# Matching Charge and Shape on the Toxin RelE

How can a binder cover hydrophobic side chains while accommodating the charges around them? This site on the addiction module toxin RelE, from candidate phyla bacteria, mixes methionine, isoleucine, proline and aromatic rings with lysines, arginines and a few acids. Our binder is a nanobody. Every structure and effect on binding described here is computed, not measured.

Target sequence: MRIPKTTKQFRRQYVKMSRSGNNIAKLEAVMKLLIRGDTLPARYKDHALKGVYHNLRDCHIEGDWLLLYELGTDHDGRKMVIFHATDTHENLFG

Starting nanobody: QWQLVESGGGLVQAGGSLRLSCTASGFVSRILFSAWYRQTAGNEREWVAFITSDGDTEYAKSVKGRFTISRDNAKNTVYLQMNSLKPEDTAVYYCATLGVYRGEGLGDHWGQGTPVTVSS

Computed backbone of the complex, before any changes:
């Protein structure tokens, strides 16, 4: 189990992706897996990012729709997941 | 205005029980994650328990076996049943949620807190 947190950027992009006709339930399903601490199925192509993003992980919700997140621990040693961004590959990395 | 409202706190003797409630004020479509935290004066908030939308739960070691987190999705309410209370459980108890709220979208919110005092 991980304690979830969201950034302001993620909350904004969540609304944007939902309004763009994307099936937001697919993003929420991945978020629930990450909160539970389950290993993501291989179809999500979960991987660590490199360089300036080395603390972030990238997974694919579907098509070119990505979720960027961070795994960490709080000062009490409890596991956390921070949802940083969600958008198309082009909009995030372009 | 969207808020979480905690209730059920108060004064109780050691060995007693309390049931805390946390209800989303305003319109909420769904709750993805809920947790209880507590805070004593001069300290940071510590987590107590959490529950996912799928019903998975986890507890802090100090409360496991004594406290039970549960939810009622129809009422958008999360409960903390606290049994076998000890003076060290004295704190202000806060609920936190990650949920989807009309007019706001996704958000993580905290309640105002409900004080619990356990006397010896």
């Amino acid at each position: 189990m991980r304690i979830p947190k969201t950034t302001k950027q993620f909350r904004r992009q969540y609304v944007k992706m939902s309004r763009s006709g994307n099936n937001i339930a697919k993003l929420e399903a991945v978020m629930k897996l990450l909160i539970r601490g389950d290993t993501l199925p291989a179809r999500y192509k979960d991987h660590a990012l490199k360089g300036v993003y080395h603390n972030l992980r990238d997974c694919h919700i579907e098509g070119d729709w990505l979720l960027l997140y961070e795994l960490g621990t709080d000062h009490d040693g409890r596991k956390m997941v921070i949802f940083h961004a969600t958008d198309t590959h082009e909009n995030l990395f372009g | 205005q969207w808020q979480l409202v905690e209730s059920g706190g108060g004064l109780v003797q050691a060995g007693g029980s309390l049931r805390l409630s946390c209800t989303a004020s305003g319109f909420v479509s769904r709750i993805l994650f809920s947790a209880w935290y507590r805070q004593t004066a001069g300290n940071e908030r510590e987590w107590v328990a959490f529950i996912t939308s799928d019903g998975d739960t986890e507890y802090a070691k100090s409360v496991k076996g004594r406290f039970t987190i549960s939810r009622d999705n129809a009422k958008n309410t999360v409960y903390l049943q606290m049994n076998s209370l000890k003076p060290e459980d004295t704190a202000v108890y806060y609920c936190a949620t990650l949920g989807v709220y009309r007019g706001e979208g996704l958000g993580d919110h905290w309640g105002q807190g409900t004080p619990v005092t356990v006397s010896s």

Residues are numbered sequentially along each chain, not by an antibody scheme. Initially, nanobody Phe33 and Phe50 cover a patch formed by target Met1, Ile3, Pro4 and Ile35. Nanobody Arg30, Asp56 and Asp108 form salt bridges with target Glu28, Arg36 and Arg11, respectively. All mutations are made in the working design, the best nanobody so far.

## Design 1

With phenylalanine 33 to valine and aspartate 108 to asparagine in place, predicted binding is weaker than for the starting nanobody, which remains the working design.

Phe33, in the CDR1 loop, rests against target Pro4 and Ile35. Asp108, in CDR3, hydrogen bonds to target Thr6 and pairs with Arg11. Removing a ring and a charge plausibly weakens these attachments, but the mutant cannot be placed reliably enough to tell.

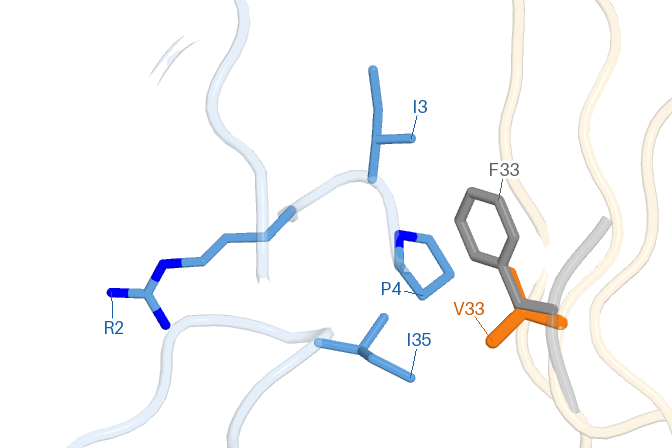
Phenylalanine 33 (gray) to valine (orange), with target Ile3, Pro4 and Ile35 in blue. Only one of the repeated predictions is pictured each time, with dashes for its possible hydrogen bonds; only those that persist from model to model count as bonds in the text.

## Design 2

Consider phenylalanine 50 to serine, serine 53 to aspartate and glycine 107 to aspartate. The computed verdict is a greatly improved binder, and this becomes the working design.

In CDR2, Asp53 turns a hydrogen bond with target Lys32 into a salt bridge. In CDR3, Asp107 pairs with target Arg11, which glycine only grazed. Ser50 gives up most of the old ring's contact with target Met1 and Ile3, while nanobody Phe33 gains Met1. Charge matching and extra room may both help, though their contributions cannot be separated.

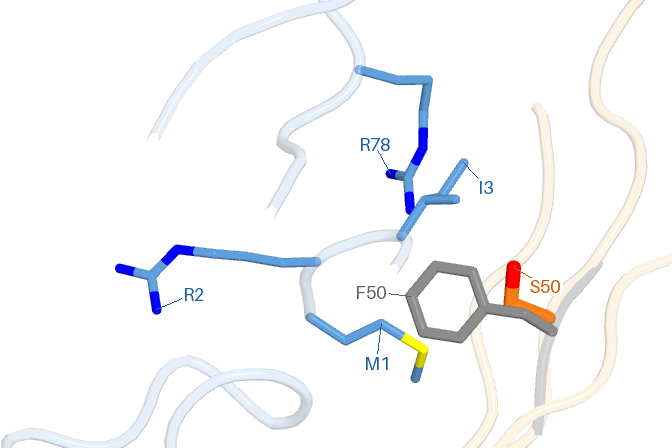
Phenylalanine 50 to serine, with target Met1, Ile3 and Arg78.

## Design 3

Changing serine 50 to isoleucine and leucine 106 to lysine is predicted to be very harmful to binding, so neither is kept.

Ile50 reaches target Pro4, but Lys106 finds no lasting partner where leucine lay against target Tyr14. The nanobody shifts, and its Phe33 loses target Met1 and Ile3. Burying lysine is costly, which may make it a poor substitute here.

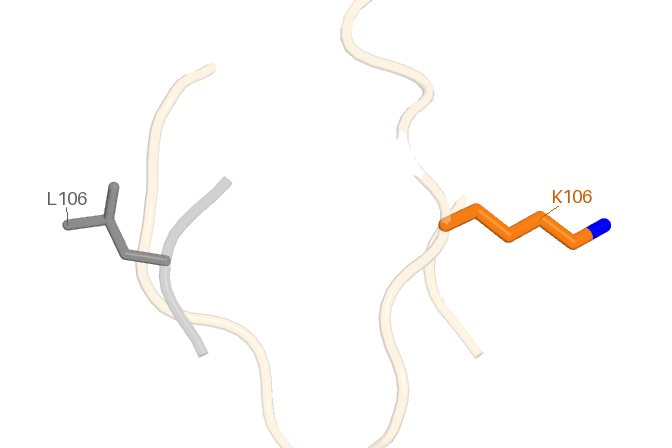
Leucine 106 to lysine, with the old binder overlaid on the new pose and no target residue close enough to draw.

## Design 4

We assess glycine 105 to isoleucine with aspartate 107 to serine. The modelled binder performs like the working design, which we retain.

Ile105 lies against target Phe10, Arg11 and Tyr14, whereas glycine made little contact. Ser107 exchanges the salt bridge to target Arg11 for a hydrogen bond to Thr6. Nanobody Leu106 also loses target Tyr14, so gains and losses may cancel.

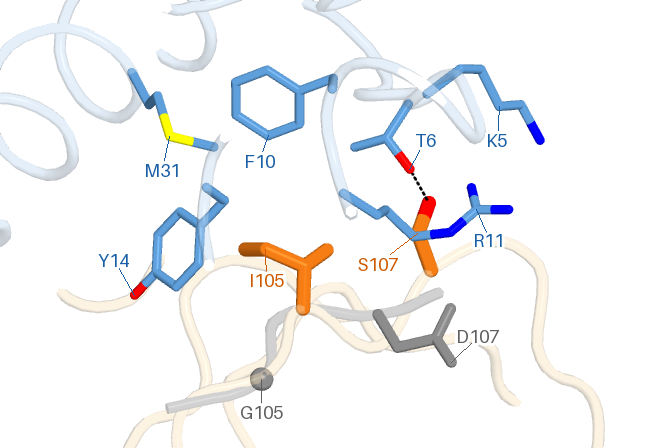
Glycine 105 to isoleucine and aspartate 107 to serine near target Thr6, Arg11 and Tyr14, with the old binder overlaid on the new pose.

## Design 5

With serine 50 to phenylalanine, threonine 52 to aspartate and aspartate 108 to asparagine, expected binding is much weaker, and the working design stands.

Thr52 contacts target Met1, which Ser50 only brushes, and Asp108 hydrogen bonds to target Thr6. Extra bulk and charge beside that methionine may be unfavorable, but no dependable arrangement emerges to show this.

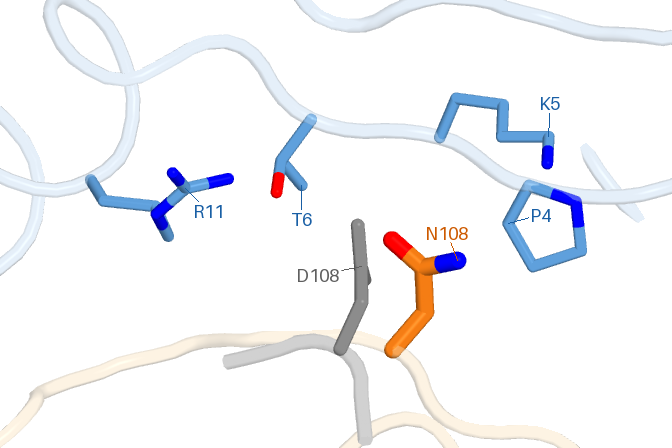
Aspartate 108 to asparagine, with target Pro4, Thr6 and Arg11.

## Design 6

Take aspartate 56 to glutamate, glutamate 58 to valine and leucine 98 to threonine. The predicted verdict is a severely impaired binder, which we set aside.

The longer Glu56 reaches target Arg36 to form a salt bridge. However, Val58 cannot keep the bridge to target Arg78, and the smaller, polar Thr98 lets go of target Pro4. These losses appear to outweigh the new pair.

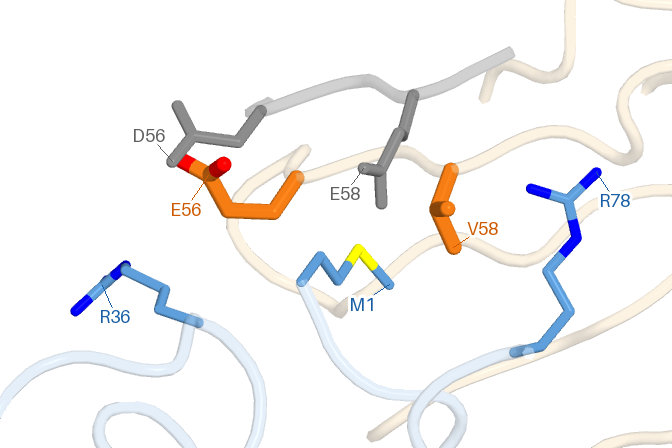
Aspartate 56 to glutamate and glutamate 58 to valine, with target Met1, Arg36 and Arg78.

## Design 7

Together, leucine 32 to aspartate, phenylalanine 33 to tyrosine and threonine 52 to serine are very harmful to computed binding and are dropped.

Tyr33 keeps most of phenylalanine's partners but loses target Ile3, and Ser52 retains little contact with target Met1. Leu32 sits near target Glu28 and Lys32, yet Asp32 engages neither steadily, perhaps because the glutamate repels it.

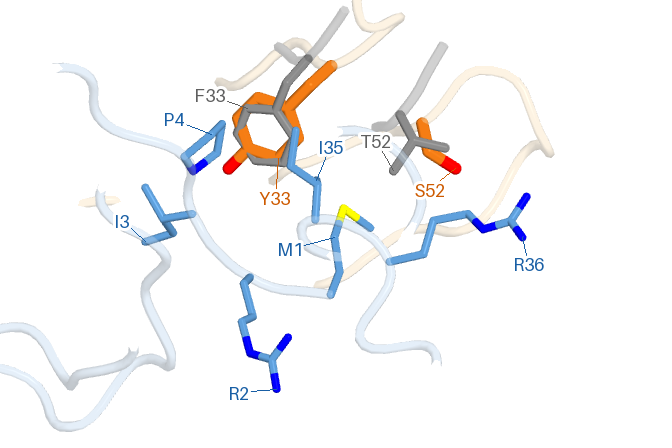
Phenylalanine 33 to tyrosine and threonine 52 to serine, with target Met1, Ile3, Pro4 and Ile35.

## Design 8

We assess serine 50 to methionine with threonine 57 to valine. The binder is predicted to underperform the working design, which stays.

Position 57 only skims target Met1 with either side chain. Met50 settles onto target Met1 and Ile3, but nanobody Phe33 and Thr52 both lose that methionine. A larger residue at 50 may simply displace its neighbors.

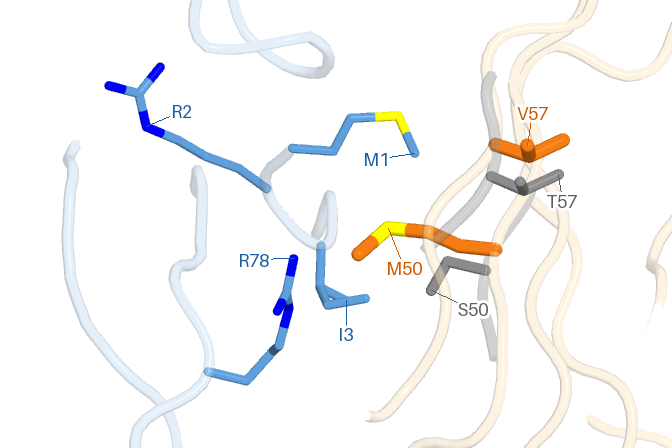
Serine 50 to methionine and threonine 57 to valine, with target Met1 and Ile3.

## Design 9

With serine 50 to phenylalanine, aspartate 53 to glutamate and glutamate 58 to aspartate, modelled binding is far weaker, so none carries forward.

Both acids keep their salt bridges, to target Lys32 and Arg78 respectively. Phe50 covers target Met1 and Ile3, while nanobody Phe33 loses Met1 and nanobody Asp54 loses target Arg36. Nanobody Arg30 also approaches the like-charged target Lys32. The cost may therefore be indirect.

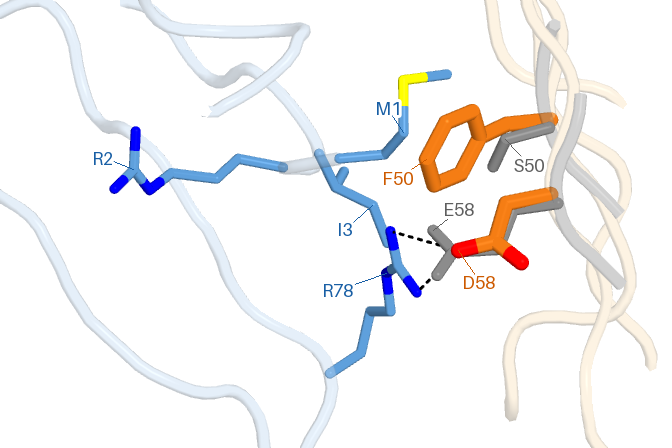
Serine 50 to phenylalanine and glutamate 58 to aspartate, with target Met1, Ile3 and Arg78.

## Design 10

Consider serine 50 to arginine, aspartate 56 to serine and valine 100 to methionine. The computed verdict is a greatly impaired binder, and we discard it.

Met100 improves contact with target Tyr14, but Arg50 brings positive charge near target Arg36 just as Ser56 removes a nearby acid. Repulsion may explain why the nanobody shifts, separating its framework Trp47 from target Arg78.

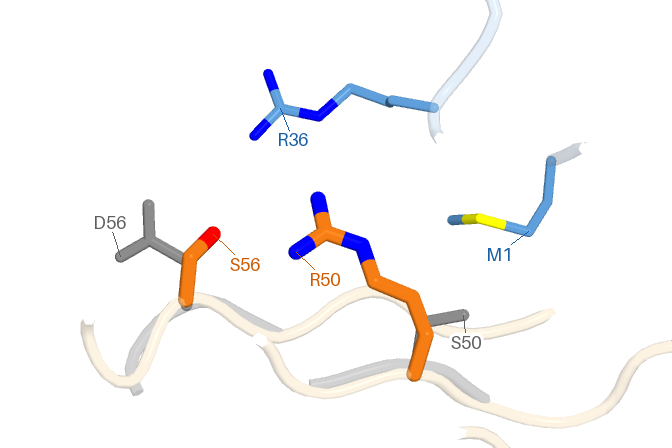
Serine 50 to arginine and aspartate 56 to serine near target Met1 and Arg36, with the old binder overlaid on the new pose.

## Design 11

For predicted binding, serine 50 to phenylalanine with aspartate 107 to threonine is very harmful, and neither is adopted.

Thr107 still touches target Arg11 but offers no opposite charge. Phe50 meets target Met1 and Arg36, while nanobody Phe33 and Thr52 lose target Ile3 and Met1, respectively. Design 4 tolerates losing the same salt bridge, so crowding is a plausible cause, although Ile105 may compensate there.

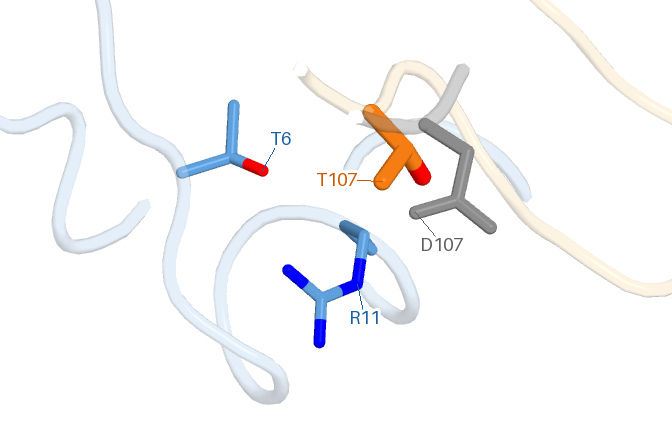
Aspartate 107 to threonine, with target Thr6 and Arg11.

## Design 12

We assess glutamate 58 to isoleucine, leucine 98 to isoleucine and valine 100 to histidine. The modelled binder falls far short of the working design and is rejected.

Ile58 cannot form glutamate's salt bridge with target Arg78, and altered branching at 98 may disturb the fit against target Pro4. Val100 only grazes target Tyr14 and Glu28. The mutant's placement is too uncertain to reveal new contacts.

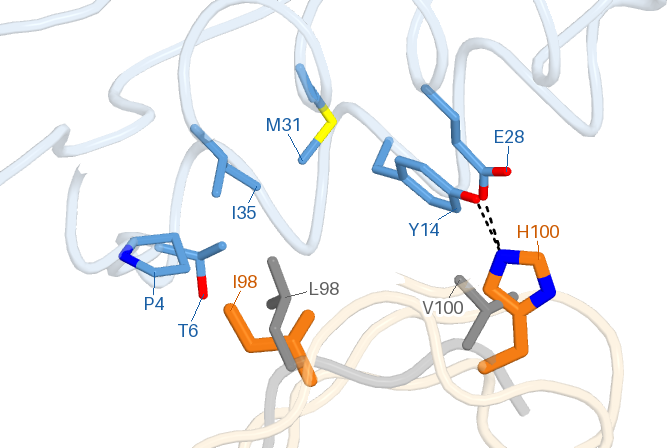
Leucine 98 to isoleucine and valine 100 to histidine, with target Pro4, Tyr14 and Glu28.

## Design 13

With phenylalanine 33 to methionine, threonine 57 to asparagine and leucine 98 to valine, expected binding is much weaker, leaving the working design unchanged.

Thr57 is peripheral, but Phe33 and Leu98 both rest on target Pro4. A flexible chain and a shorter one may cover that proline poorly, though there is no trustworthy mutant complex to inspect.

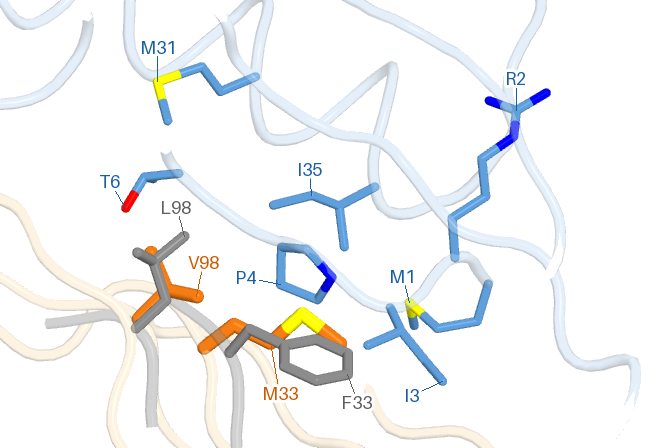
Phenylalanine 33 to methionine and leucine 98 to valine, with target Ile3, Pro4 and Ile35.

## Design 14

Take phenylalanine 33 to tyrosine, serine 50 to phenylalanine and aspartate 53 to serine. The predicted verdict is a severely impaired binder, which is not kept.

Phe50 contacts target Met1, Tyr33 loses target Met1 and Ile3, and Ser53 forfeits the salt bridge to target Lys32. Nanobody Asp107 remains, apparently unable to offset these changes.

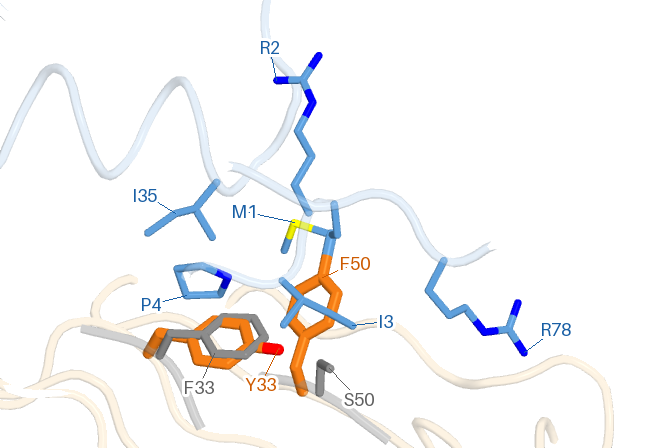
Phenylalanine 33 to tyrosine and serine 50 to phenylalanine, with target Met1, Ile3, Pro4 and Ile35.

## Design 15

Changing phenylalanine 33 to arginine and aspartate 53 to tryptophan is very harmful to computed binding, so we keep the working design.

Arg33 introduces charge where a ring faced the target's hydrophobic patch, while Trp53 replaces the acid paired with target Lys32. Both look like chemical mismatches, although the new binding geometry is unresolved.

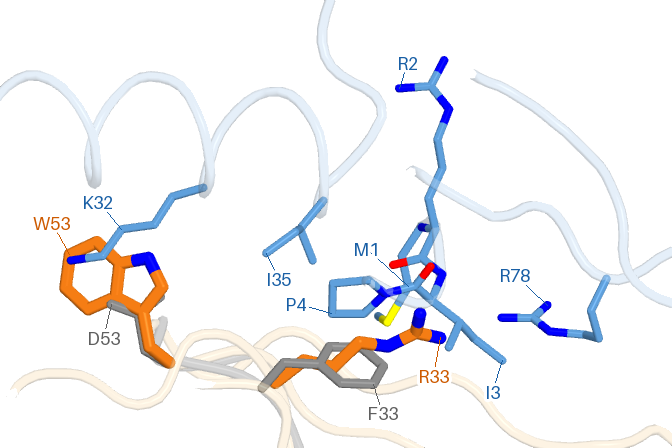
Phenylalanine 33 to arginine and aspartate 53 to tryptophan, overlaid on the earlier pose, with target Pro4, Lys32 and Ile35.

## Design 16

We assess phenylalanine 33 to valine and aspartate 108 to asparagine on the current background. The binder is predicted to outperform the working design and replaces it.

Val33 leaves most of the hydrophobic patch, only brushing target Lys32 and Ile35. Asn108 trades hydrogen bonding with target Thr6 for contact with Pro4. The nanobody shifts, bringing its Trp47 onto target Met1 and its Thr52 onto target Lys32.

The same pair lowers predicted binding in Design 1. Perhaps Ser50, Asp53 and Asp107 now support an arrangement that was previously unfavorable.

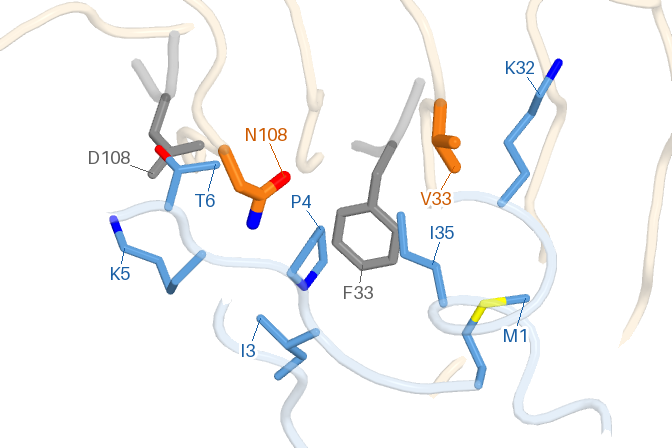
Phenylalanine 33 to valine and aspartate 108 to asparagine, with target Pro4, Thr6, Lys32 and Ile35.

## What RelE asks of a binder

Design 16 is the best overall, with a confidently modelled interface and far better predicted binding than the start. It carries Val33, Ser50, Asp53, Asp107 and Asn108.

Final nanobody: QWQLVESGGGLVQAGGSLRLSCTASGFVSRILVSAWYRQTAGNEREWVASITDDGDTEYAKSVKGRFTISRDNAKNTVYLQMNSLKPEDTAVYYCATLGVYRGEGLDNHWGQGTPVTVSS

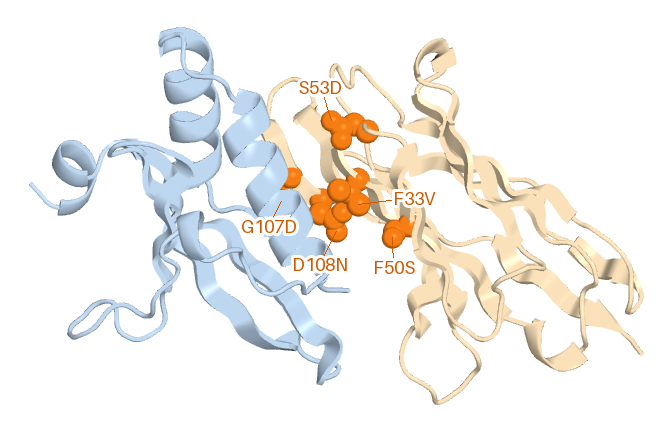
The final complex, with the target pale blue, the nanobody pale orange and mutated side chains as orange spheres.

The predictions favor complementary charges. Nanobody Asp53 and Asp54 pair with target Lys32, Glu58 with target Arg36, Asp107 with target Lys5 and Arg11, and Arg30 with target Glu28. They also favor nonpolar cover: nanobody Trp47 on target Met1, Tyr37 and Trp110 on target Ile3, Leu98 on target Pro4, and Leu106 on target Tyr14 and Met31.

They disfavor enlarging nanobody Ser50, removing the acids at 53 or 58, and replacing the leucines at 98 or 106, although none of these changes is tested alone. At nanobody positions 33 and 108, the preference depends on context: valine and asparagine are favored together only once Ser50, Asp53 and Asp107 are in place.